# Side-chain requirements of a minibinder directed at a HicB family antitoxin

The target is a HicB family antitoxin from a type II toxin-antitoxin system of Oscillospiraceae, and the sequence used may represent a single domain. Its binding site spans several strands, the adjoining loops and a helical surface.

Target sequence: MIYSYPGCFFQRPDGKYCVVFSDLNNLAAFGSSFDQALANAVNLLAGYIYNLIMKKERIPEPSDIQTLRPYVGDGYSRAFFQTVNVDVDEYAKYYYNSKTEATVTLPRWLEEYARREQIDISAVIQAYLTERYNKQHTVG

Starting binder, 63 residues: MSQYELTAEDIFDLAEQVKELSKENPKVTFEFTAKNGKKFRVKGSGEQLSDDLYLVQWNVEKL

Computed backbone of the complex, before any changes:
């Protein structure tokens, strides 16, 4: 699912950037260049929205970029707005690939069957969920 | 709202200060003095999301 938020890009004379999402309590990312800051902002935004979804928390409405007030210029550092788009599902696939634990509840006879047969329940669940995800994200 | 009284360099400095202070304690409160002399109370937070990605957030209140 694609989420879009306006980001304010703050540029220093040395080319370093900070990107701030005012709609998300000033969620901010840093970069040593525009491209690095944008890449970090995409990852940060995707991760932040993903955590809200997982926690079943309210996802803030994005502001209309045309209604945002420009920042006061200082003659050396600059600020501009640009929409940042993220695919949260693709982010989760690539960046939260570390293992985590989940608790499953099985009928006793099924848990005993799996244990007796030395079936790796985690591998079975992982294979099924991965296949289901791939079918949802490859159907054109 | 209040952060629109800050220059681009002020915002950058503020964000970096939240990042550095939050490495010791994930939630931080401090006073920030902008280049125009105005003072703000900052309530911020930071979290390491991966080896290469650090999240910061903040809110400001003009003093």
């Amino acid at each position: 699912m694609i989420y879009s938020y306006p980001g304010c890009f703050f540029q220093r004379p040395d080319g370093k950037y900070c990107v701030v999402f005012s709609d998300l309590n000033n969620l901010a990312a840093f970069g040593s260049s525009f491209d690095q800051a944008l890449a970090n902002a995409v990852n940060l935004l995707a991760g932040y929205i993903y955590n809200l979804i997982m926690k079943k928390e309210r996802i803030p409405e994005p502001s209309d970029i045309q209604t945002l007030r420009p920042y006061v210029g200082d003659g050396y550092s600059r600020a501009f707005f640009q929409t940042v788009n993220v695919d949260v599902d693709e982010y989760a696939k690539y960046y939260y690939n570390s293992k985590t634990e989940a608790t499953v509840t099985l009928p006793r006879w099924l848990e005993e069957y799996a244990r007796r047969e030395q079936i790796d329940i985690s591998a079975v669940i992982q294979a099924y969920l991965t296949e289901r995800y791939n079918k949802q994200h490859t159907v054109g | 709202m209040s952060q629109y009284e800050l220059t681009a360099e002020d915002i950058f400095d503020l964000a970096e200060q939240v990042k550095e202070l939050s490495k010791e304690n994930p939630k931080v409160t401090f006073e920030f003095t902008a280049k125009n002399g105005k003072k703000f109370r900052v309530k911020g937070s930071g979290e390491q999301l991966s080896d290469d990605l650090y999240l910061v957030q903040w809110n400001v209140e003009k003093l």

The binder's first helix lies against target Phe10, Arg12 and Phe30, with its N-terminal loop beside target Tyr71. Its third strand pairs with the target backbone at Asn25 and Ala28 and extends to target Asn40, Asn43 and Leu44.

All structures and effects described here are computed, and none rests on a binding measurement. Each step makes substitutions in the current lead, the best binder so far, which is initially the starting design.

## 1. Positions 11, 13, 53 and 55

Engineered into the current lead, serine in place of Ile11, tryptophan in place of Asp13, methionine in place of Leu53 and isoleucine in place of Leu55 greatly loosen predicted binding. No reliable complex emerges. Ile11 originally packs against target Phe10 and Tyr71, and Asp13 pairs with target Arg12. Lost hydrophobic surface and lost charge are plausible causes, but the substitutions cannot be separated.

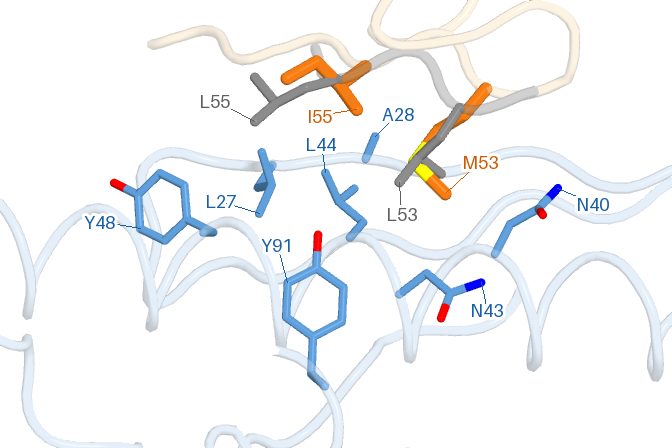
Methionine in place of Leu53 and isoleucine in place of Leu55 near target Leu27, Asn40 and Leu44, with old side chains gray, new ones orange and target residues blue. Only one of the repeated predictions is pictured each time, with dashes for its possible hydrogen bonds; the text follows the consensus of the predictions, so the two can differ.

## 2. Positions 53 and 55

Tyrosine in place of Leu53, with methionine in place of Leu55, is likely to be detrimental to binding. Met55 keeps the packing against target Leu27 and Leu44. Tyr53 hydrogen-bonds to target Asn43 but gives up leucine's contacts with Asn40 and Leu44, suggesting that the ring fits this helical surface poorly.

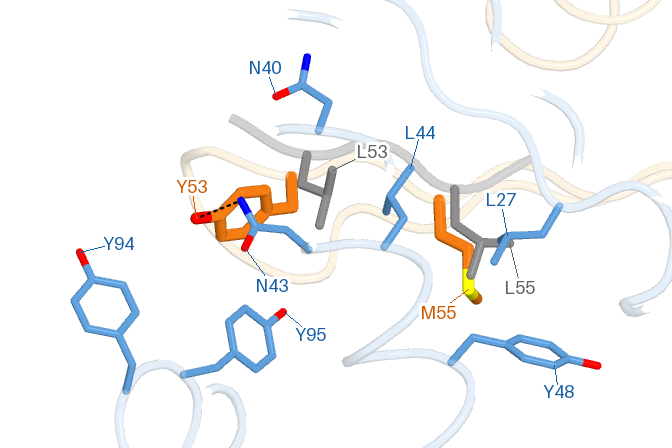
Tyrosine in place of Leu53 and methionine in place of Leu55, with target Leu27, Asn43 and Leu44.

## 3. Positions 3, 11, 12 and 16

Asparagine in place of Gln3, leucine in place of both Ile11 and Phe12, and arginine in place of Glu16 are predicted to leave a far poorer binder. Its placement is uncertain. The original Phe12 lies across target Arg12, Lys16, Tyr17, Cys18 and Phe30, a patch that leucine may cover less well. Arg16 could also repel target Arg12, the salt-bridge partner of Glu16.

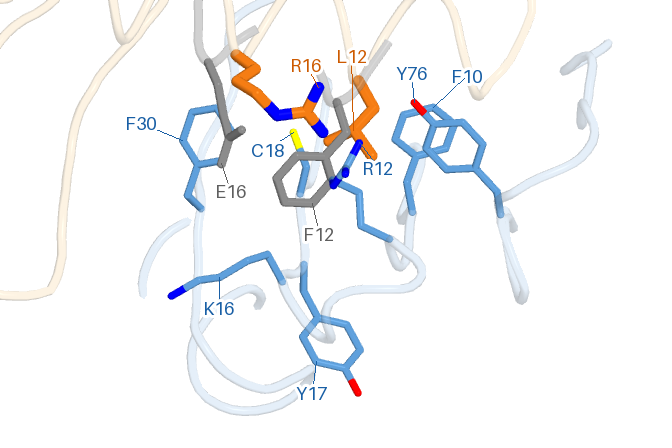
Leucine in place of Phe12 and arginine in place of Glu16, with target Arg12, Cys18 and Phe30.

## 4. Position 58

The variant with isoleucine in place of Trp58 is much the weaker binder in the prediction. It finds no dependable docking position. Tryptophan covers target Val20, Asn26 and Ala28 while its backbone bonds to Asn25 and Asn26. The broad indole probably anchors this end of the strand in a way that a small, branched side chain cannot.

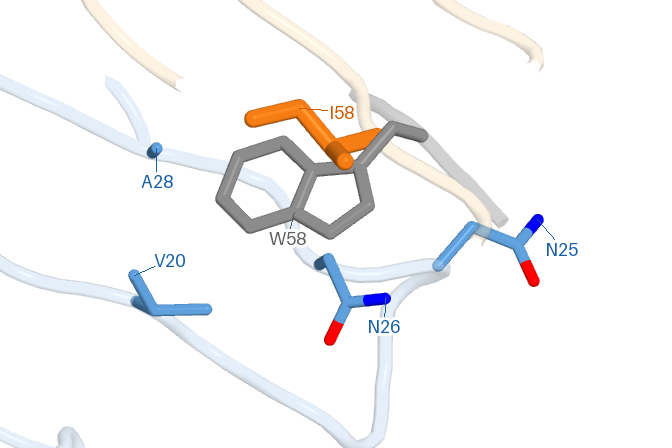
Isoleucine in place of Trp58, laid onto the earlier pose, with target Val20, Asn25, Asn26 and Ala28.

## 5. Position 53

Introduced alone, phenylalanine in place of Leu53 sharply loosens predicted binding. With no credible pose, the new contacts are unknown. Together with the tyrosine of step 2, the result suggests that target Asn40, Asn43 and Leu44 accommodate leucine better than a rigid ring.

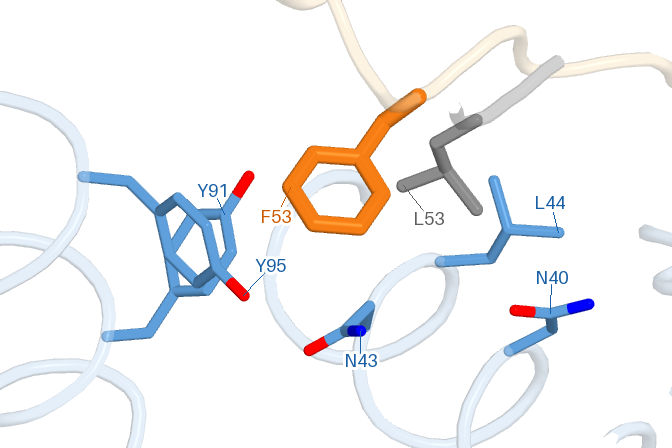
Phenylalanine in place of Leu53, with target Asn40, Asn43 and Leu44.

## 6. Position 55

Arginine in place of Leu55 is likely to be highly beneficial for binding, and the variant becomes the current lead. Arginine packs against target Leu27 and Leu44, as leucine does, and forms no new salt bridge, so the contacts do not explain the gain. Its aliphatic stem may preserve the packing while its charged tip suits the solvent.

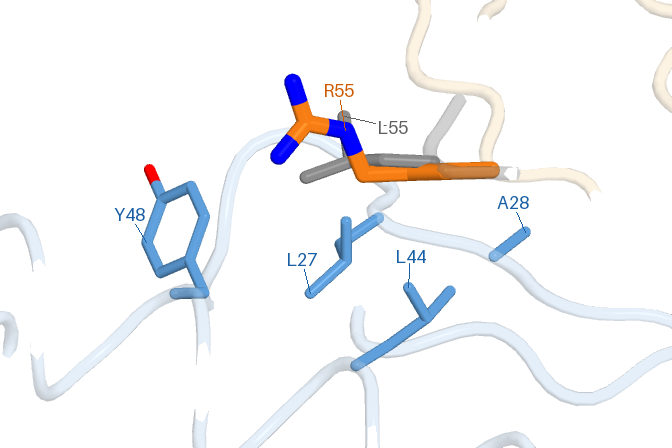
Arginine in place of Leu55, with target Leu27, Ala28, Leu44 and Tyr48.

## 7. Positions 53 and 55

Against the new lead, isoleucine in place of Leu53 and histidine in place of Arg55 are predicted to give a much poorer binder. His55 still meets target Leu27 and Leu44, but Ile53 exchanges Leu44 for Asn43, and the backbone of binder Asp52 loses its hydrogen bond to target Asn40. Branching near the backbone may shift the strand, although histidine could share responsibility.

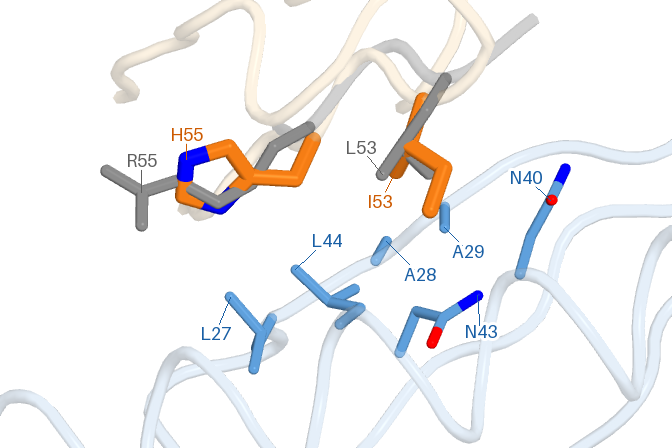
Isoleucine in place of Leu53 and histidine in place of Arg55, with target Leu27, Asn40, Asn43 and Leu44.

## 8. Positions 24 and 55

With lysine in place of Glu24 and glutamate in place of Arg55, predicted binding is neither appreciably stronger nor weaker, and the lead is unchanged. Binder position 24 has no lasting target contact in either form, while Glu55 retains the packing against target Leu27 and Leu44. Tolerance of this charge reversal suggests that a flexible stem with a polar end matters more than positive charge.

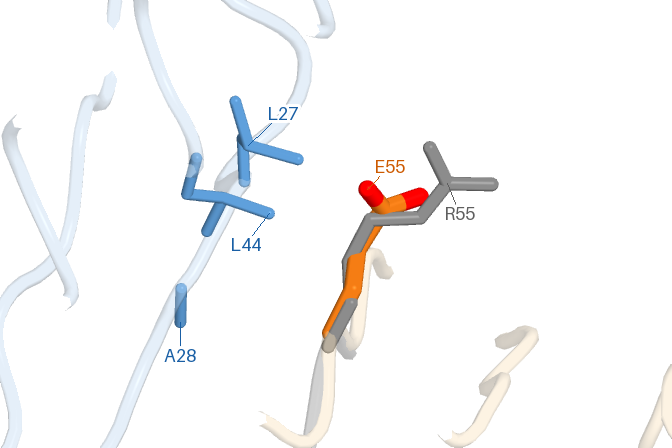
Glutamate in place of Arg55, with target Leu27, Ala28 and Leu44.

## 9. Positions 13 and 58

Engineered into the current lead, lysine in place of Asp13 and phenylalanine in place of Trp58 loosen predicted binding. Lys13 forfeits the salt bridge to target Arg12. Phe58 keeps the backbone hydrogen bonds but no longer reaches target Val20 or Ala28. As in step 4, a smaller residue seems an incomplete replacement for tryptophan, though the charge reversal may contribute.

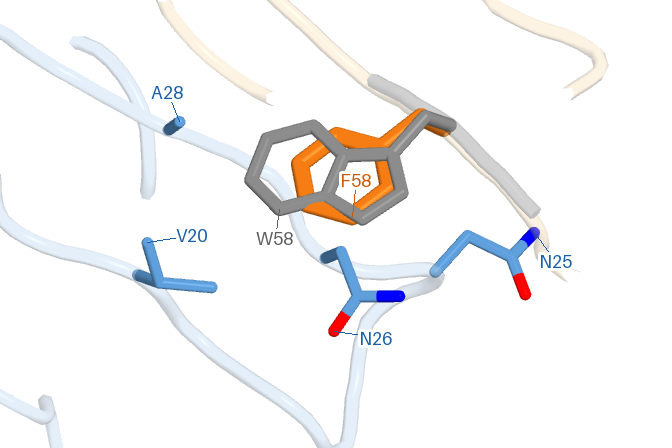
Phenylalanine in place of Trp58, with target Val20, Asn25, Asn26 and Ala28.

## 10. Position 9

Phenylalanine in place of Glu9 is likely to be roughly neutral for binding and is not retained. It removes a negative charge near target Asp74, to which its backbone now hydrogen-bonds. However, packing against target Ser77 is lost, as is the bridge from binder Asp13 to target Arg12. These effects may cancel.

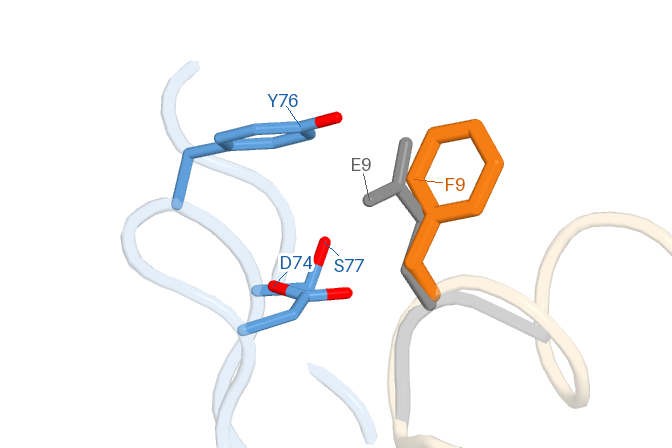
Phenylalanine in place of Glu9, with target Asp74, Tyr76 and Ser77.

## 11. Positions 3 and 49

Tyrosine in place of Gln3 and valine in place of Leu49 are predicted to leave a poorer binder. Glutamine packs against target Tyr71 and hydrogen-bonds to it, whereas tyrosine only grazes the area. Position 49 is marginal to target Leu44 either way, but binder Asp52 and Arg55 lose their respective contacts with target Asn40 and Leu27. Either end of the interface could be responsible.

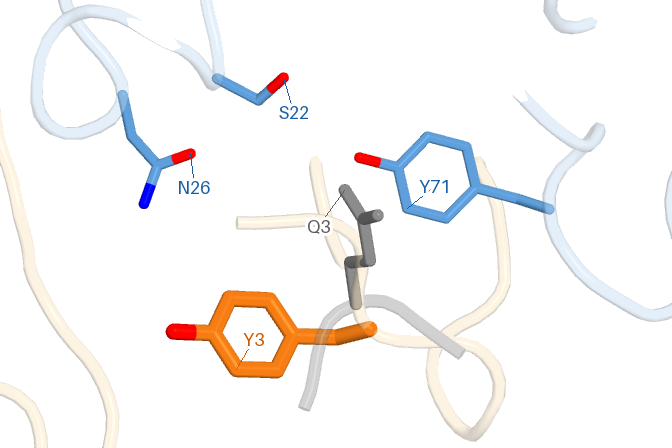
Tyrosine in place of Gln3, with target Ser22, Asn26 and Tyr71.

## 12. Positions 53, 55, 57 and 60

The next variant carries isoleucine in place of Leu53, tyrosine in place of Arg55, glutamate in place of Gln57 and leucine in place of Val60. It is predicted to be by far the weaker binder. Ile53 and Tyr55 maintain packing, and position 60 stays off the interface. Glu57 touches target Asn25 but loses glutamine's contact with Leu27 and its bond to the Leu24 backbone. A carboxylate cannot donate that hydrogen bond, although this need not be the decisive change.

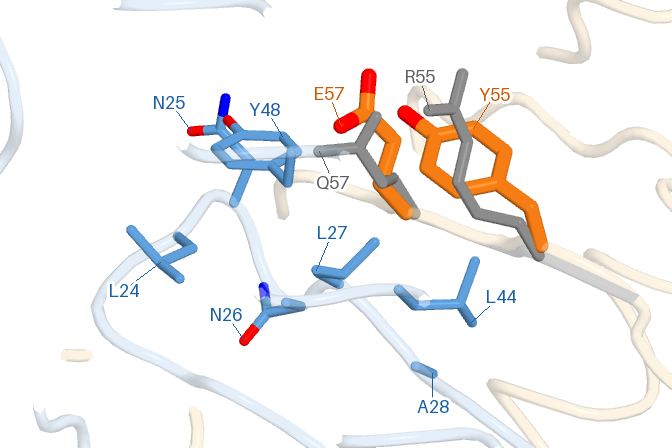
Glutamate in place of Gln57 and tyrosine in place of Arg55, with target Leu24, Asn25, Leu27 and Leu44.

## 13. Positions 7, 11, 16 and 19

Together, aspartate in place of both Thr7 and Ile11, arginine in place of Glu16 and serine in place of Lys19 severely loosen predicted binding. No trustworthy pose remains. Asp11 would put a charge where isoleucine meets target Phe10 and Tyr71, Arg16 would face target Arg12, and Ser19 may fall short of target Phe30. Any of these could be costly.

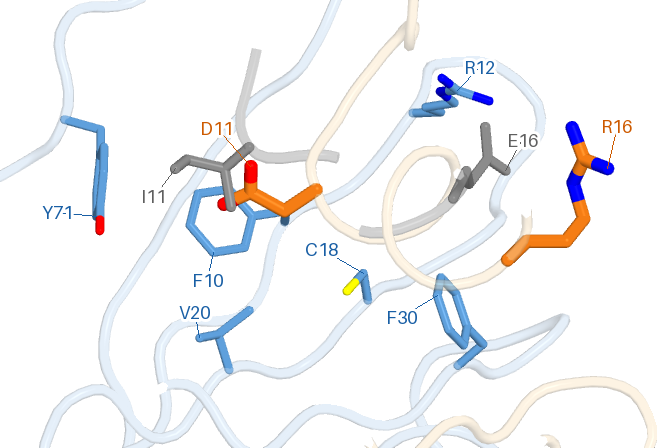
Aspartate in place of Ile11 and arginine in place of Glu16, laid onto the earlier pose, with target Phe10, Arg12 and Tyr71.

## 14. Positions 13, 16, 19 and 56

Glutamate in place of Asp13, tryptophan in place of Glu16, leucine in place of Lys19 and phenylalanine in place of Val56 are likely to be strongly detrimental to binding. The binder cannot be placed with confidence. Val56 normally packs against target Ala28 and Phe30 and pairs with the Ala28 backbone. Added rings may crowd this region, and Trp16 cannot form a salt bridge with target Arg12.

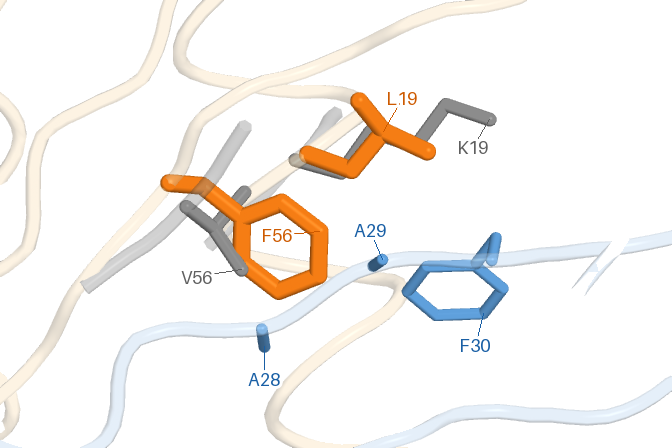
Phenylalanine in place of Val56 and leucine in place of Lys19, with target Ala28, Ala29 and Phe30.

## 15. Positions 9 and 50

Aspartate in place of Glu9 and glycine in place of Ser50 are predicted to give a better binder, which becomes the current lead. Though still near target Asp74, the shorter acid gains a salt bridge to target Arg12 and a hydrogen bond to Ser77. Binder Lys35 also pairs with target Asp74. This polar network plausibly explains the gain, but an indirect effect of Gly50, which makes no steady contact, cannot be excluded.

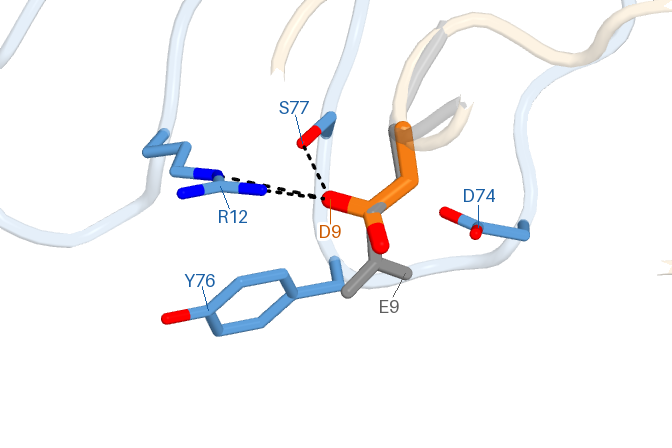
Aspartate in place of Glu9, with target Arg12, Asp74 and Ser77.

## 16. Position 15

The variant with leucine in place of Ala15 is the weaker binder in the prediction. Alanine touches target Phe30, and leucine additionally reaches Cys18 and Ala28. However, binder Asp9 loses its bridge to target Arg12, and binder Gln3 and Ala8 lose packing against target Tyr71 and Ser77, respectively. The extra bulk probably displaces the helix.

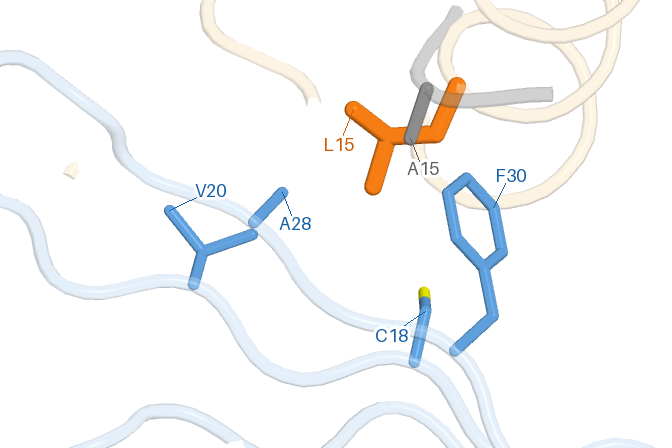
Leucine in place of Ala15, with target Cys18, Val20, Ala28 and Phe30.

## 17. Position 3

Engineered into the current lead, aspartate in place of Gln3 loosens predicted binding. In this lead, glutamine bonds to the backbone of target Arg69 and packs against Tyr71. Aspartate makes no persistent contact, and binder Ala8 loses touch with target Ser77 and Arg78. The position appears to need glutamine's reach and hydrogen-bonding amide.

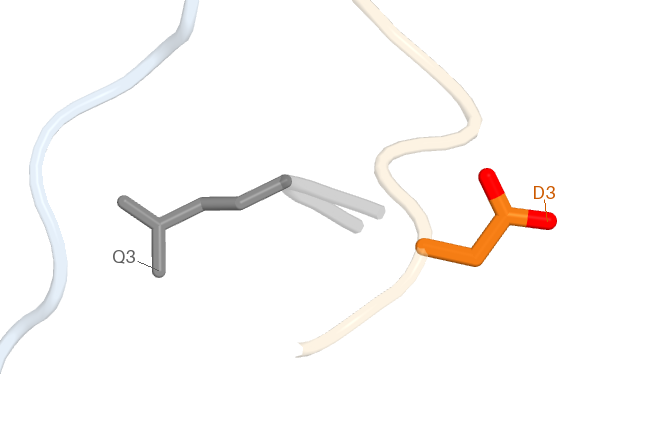
Aspartate in place of Gln3, with the old binder laid onto the new pose and no target residue near enough to draw.

## 18. Positions 3 and 57

Alanine in place of Gln3, with arginine in place of Gln57, is likely to be detrimental to binding. Ala3 still touches target Tyr71, and Arg57 still packs against target Leu27 and Tyr48. The glutamines' hydrogen bonds to the target backbone at Arg69 and Leu24 disappear, however. The loss at position 3 agrees with step 17, but neither substitution is isolated here.

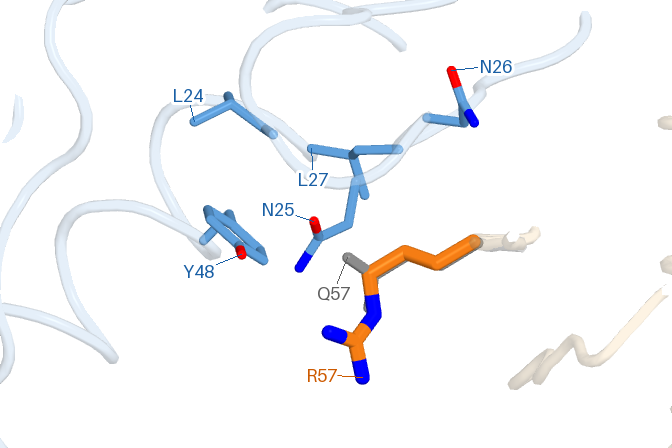
Arginine in place of Gln57, with target Leu24, Leu27 and Tyr48.

## 19. Positions 4, 8, 47 and 57

Aspartate in place of Tyr4, proline in place of Ala8, alanine in place of Glu47 and leucine in place of Gln57 are predicted to leave a better binder, and all are carried forward. Pro8 keeps alanine's packing against target Phe10, Ser77 and Arg78 and adds Tyr71, Asp74 and Ala79. Its ring may both fill this hollow and stabilize the start of the helix. Binder Thr7 and Asp9 gain hydrogen bonds to target Asp74, while binder Lys35 loses its bridge there.

Leu57 packs against target Asn25, Leu27 and Tyr48 without glutamine's hydrogen bond, which thus appears dispensable. Asp4 largely relinquishes target Arg69, and position 47 remains off the interface. The gain cannot be assigned to any one substitution.

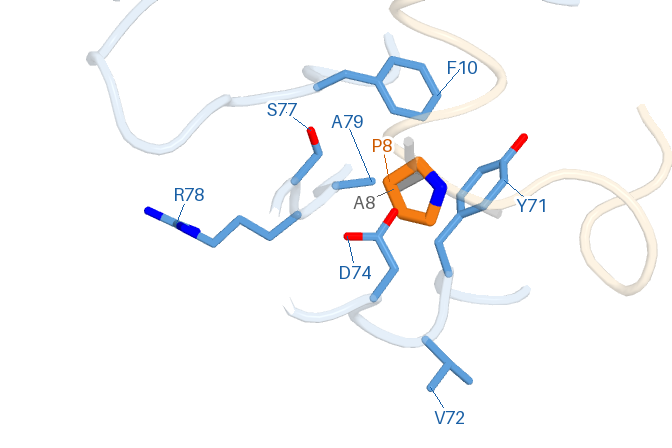
Proline in place of Ala8, with target Phe10, Tyr71, Asp74, Ser77, Arg78 and Ala79.

## Requirements of the site

The best design combines the substitutions of steps 6, 15 and 19. It is predicted to bind far better than the starting design, with a confidently modelled interface.

Final sequence: MSQDELTPDDIFDLAEQVKELSKENPKVTFEFTAKNGKKFRVKGSGAQLGDDLYRVLWNVEKL

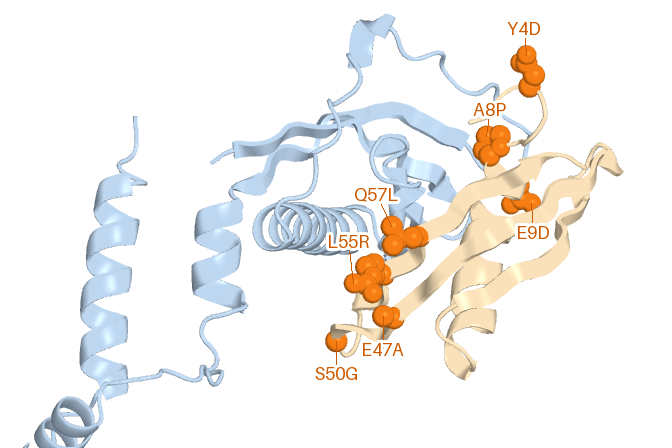
The final complex, with the target pale blue, the binder pale orange and side chains that differ from the start as orange spheres.

Along the binder's third strand, the predictions favor tryptophan at 58 over target Val20 and Asn26, and leucine at 53 against the target helix. Position 55 suits a flexible, charged side chain, arginine or apparently glutamate, lying across target Leu27 and Leu44. Val56 maintains the strand pairing and leucine is accommodated at 57, although neither is tested alone.

In the binder's N-terminal loop and helix, the predictions favor glutamine at 3 and a small residue at 15. Evidence from combined substitutions supports proline at 8, hydrophobic Ile11 and Phe12 against target Phe10, and acids at 9, 13 and 16 around target Arg12. The changes to avoid, on these predictions, are rings at 53, smaller residues at 3 or 58, added bulk at 15 and, less certainly, positive charge facing target Arg12.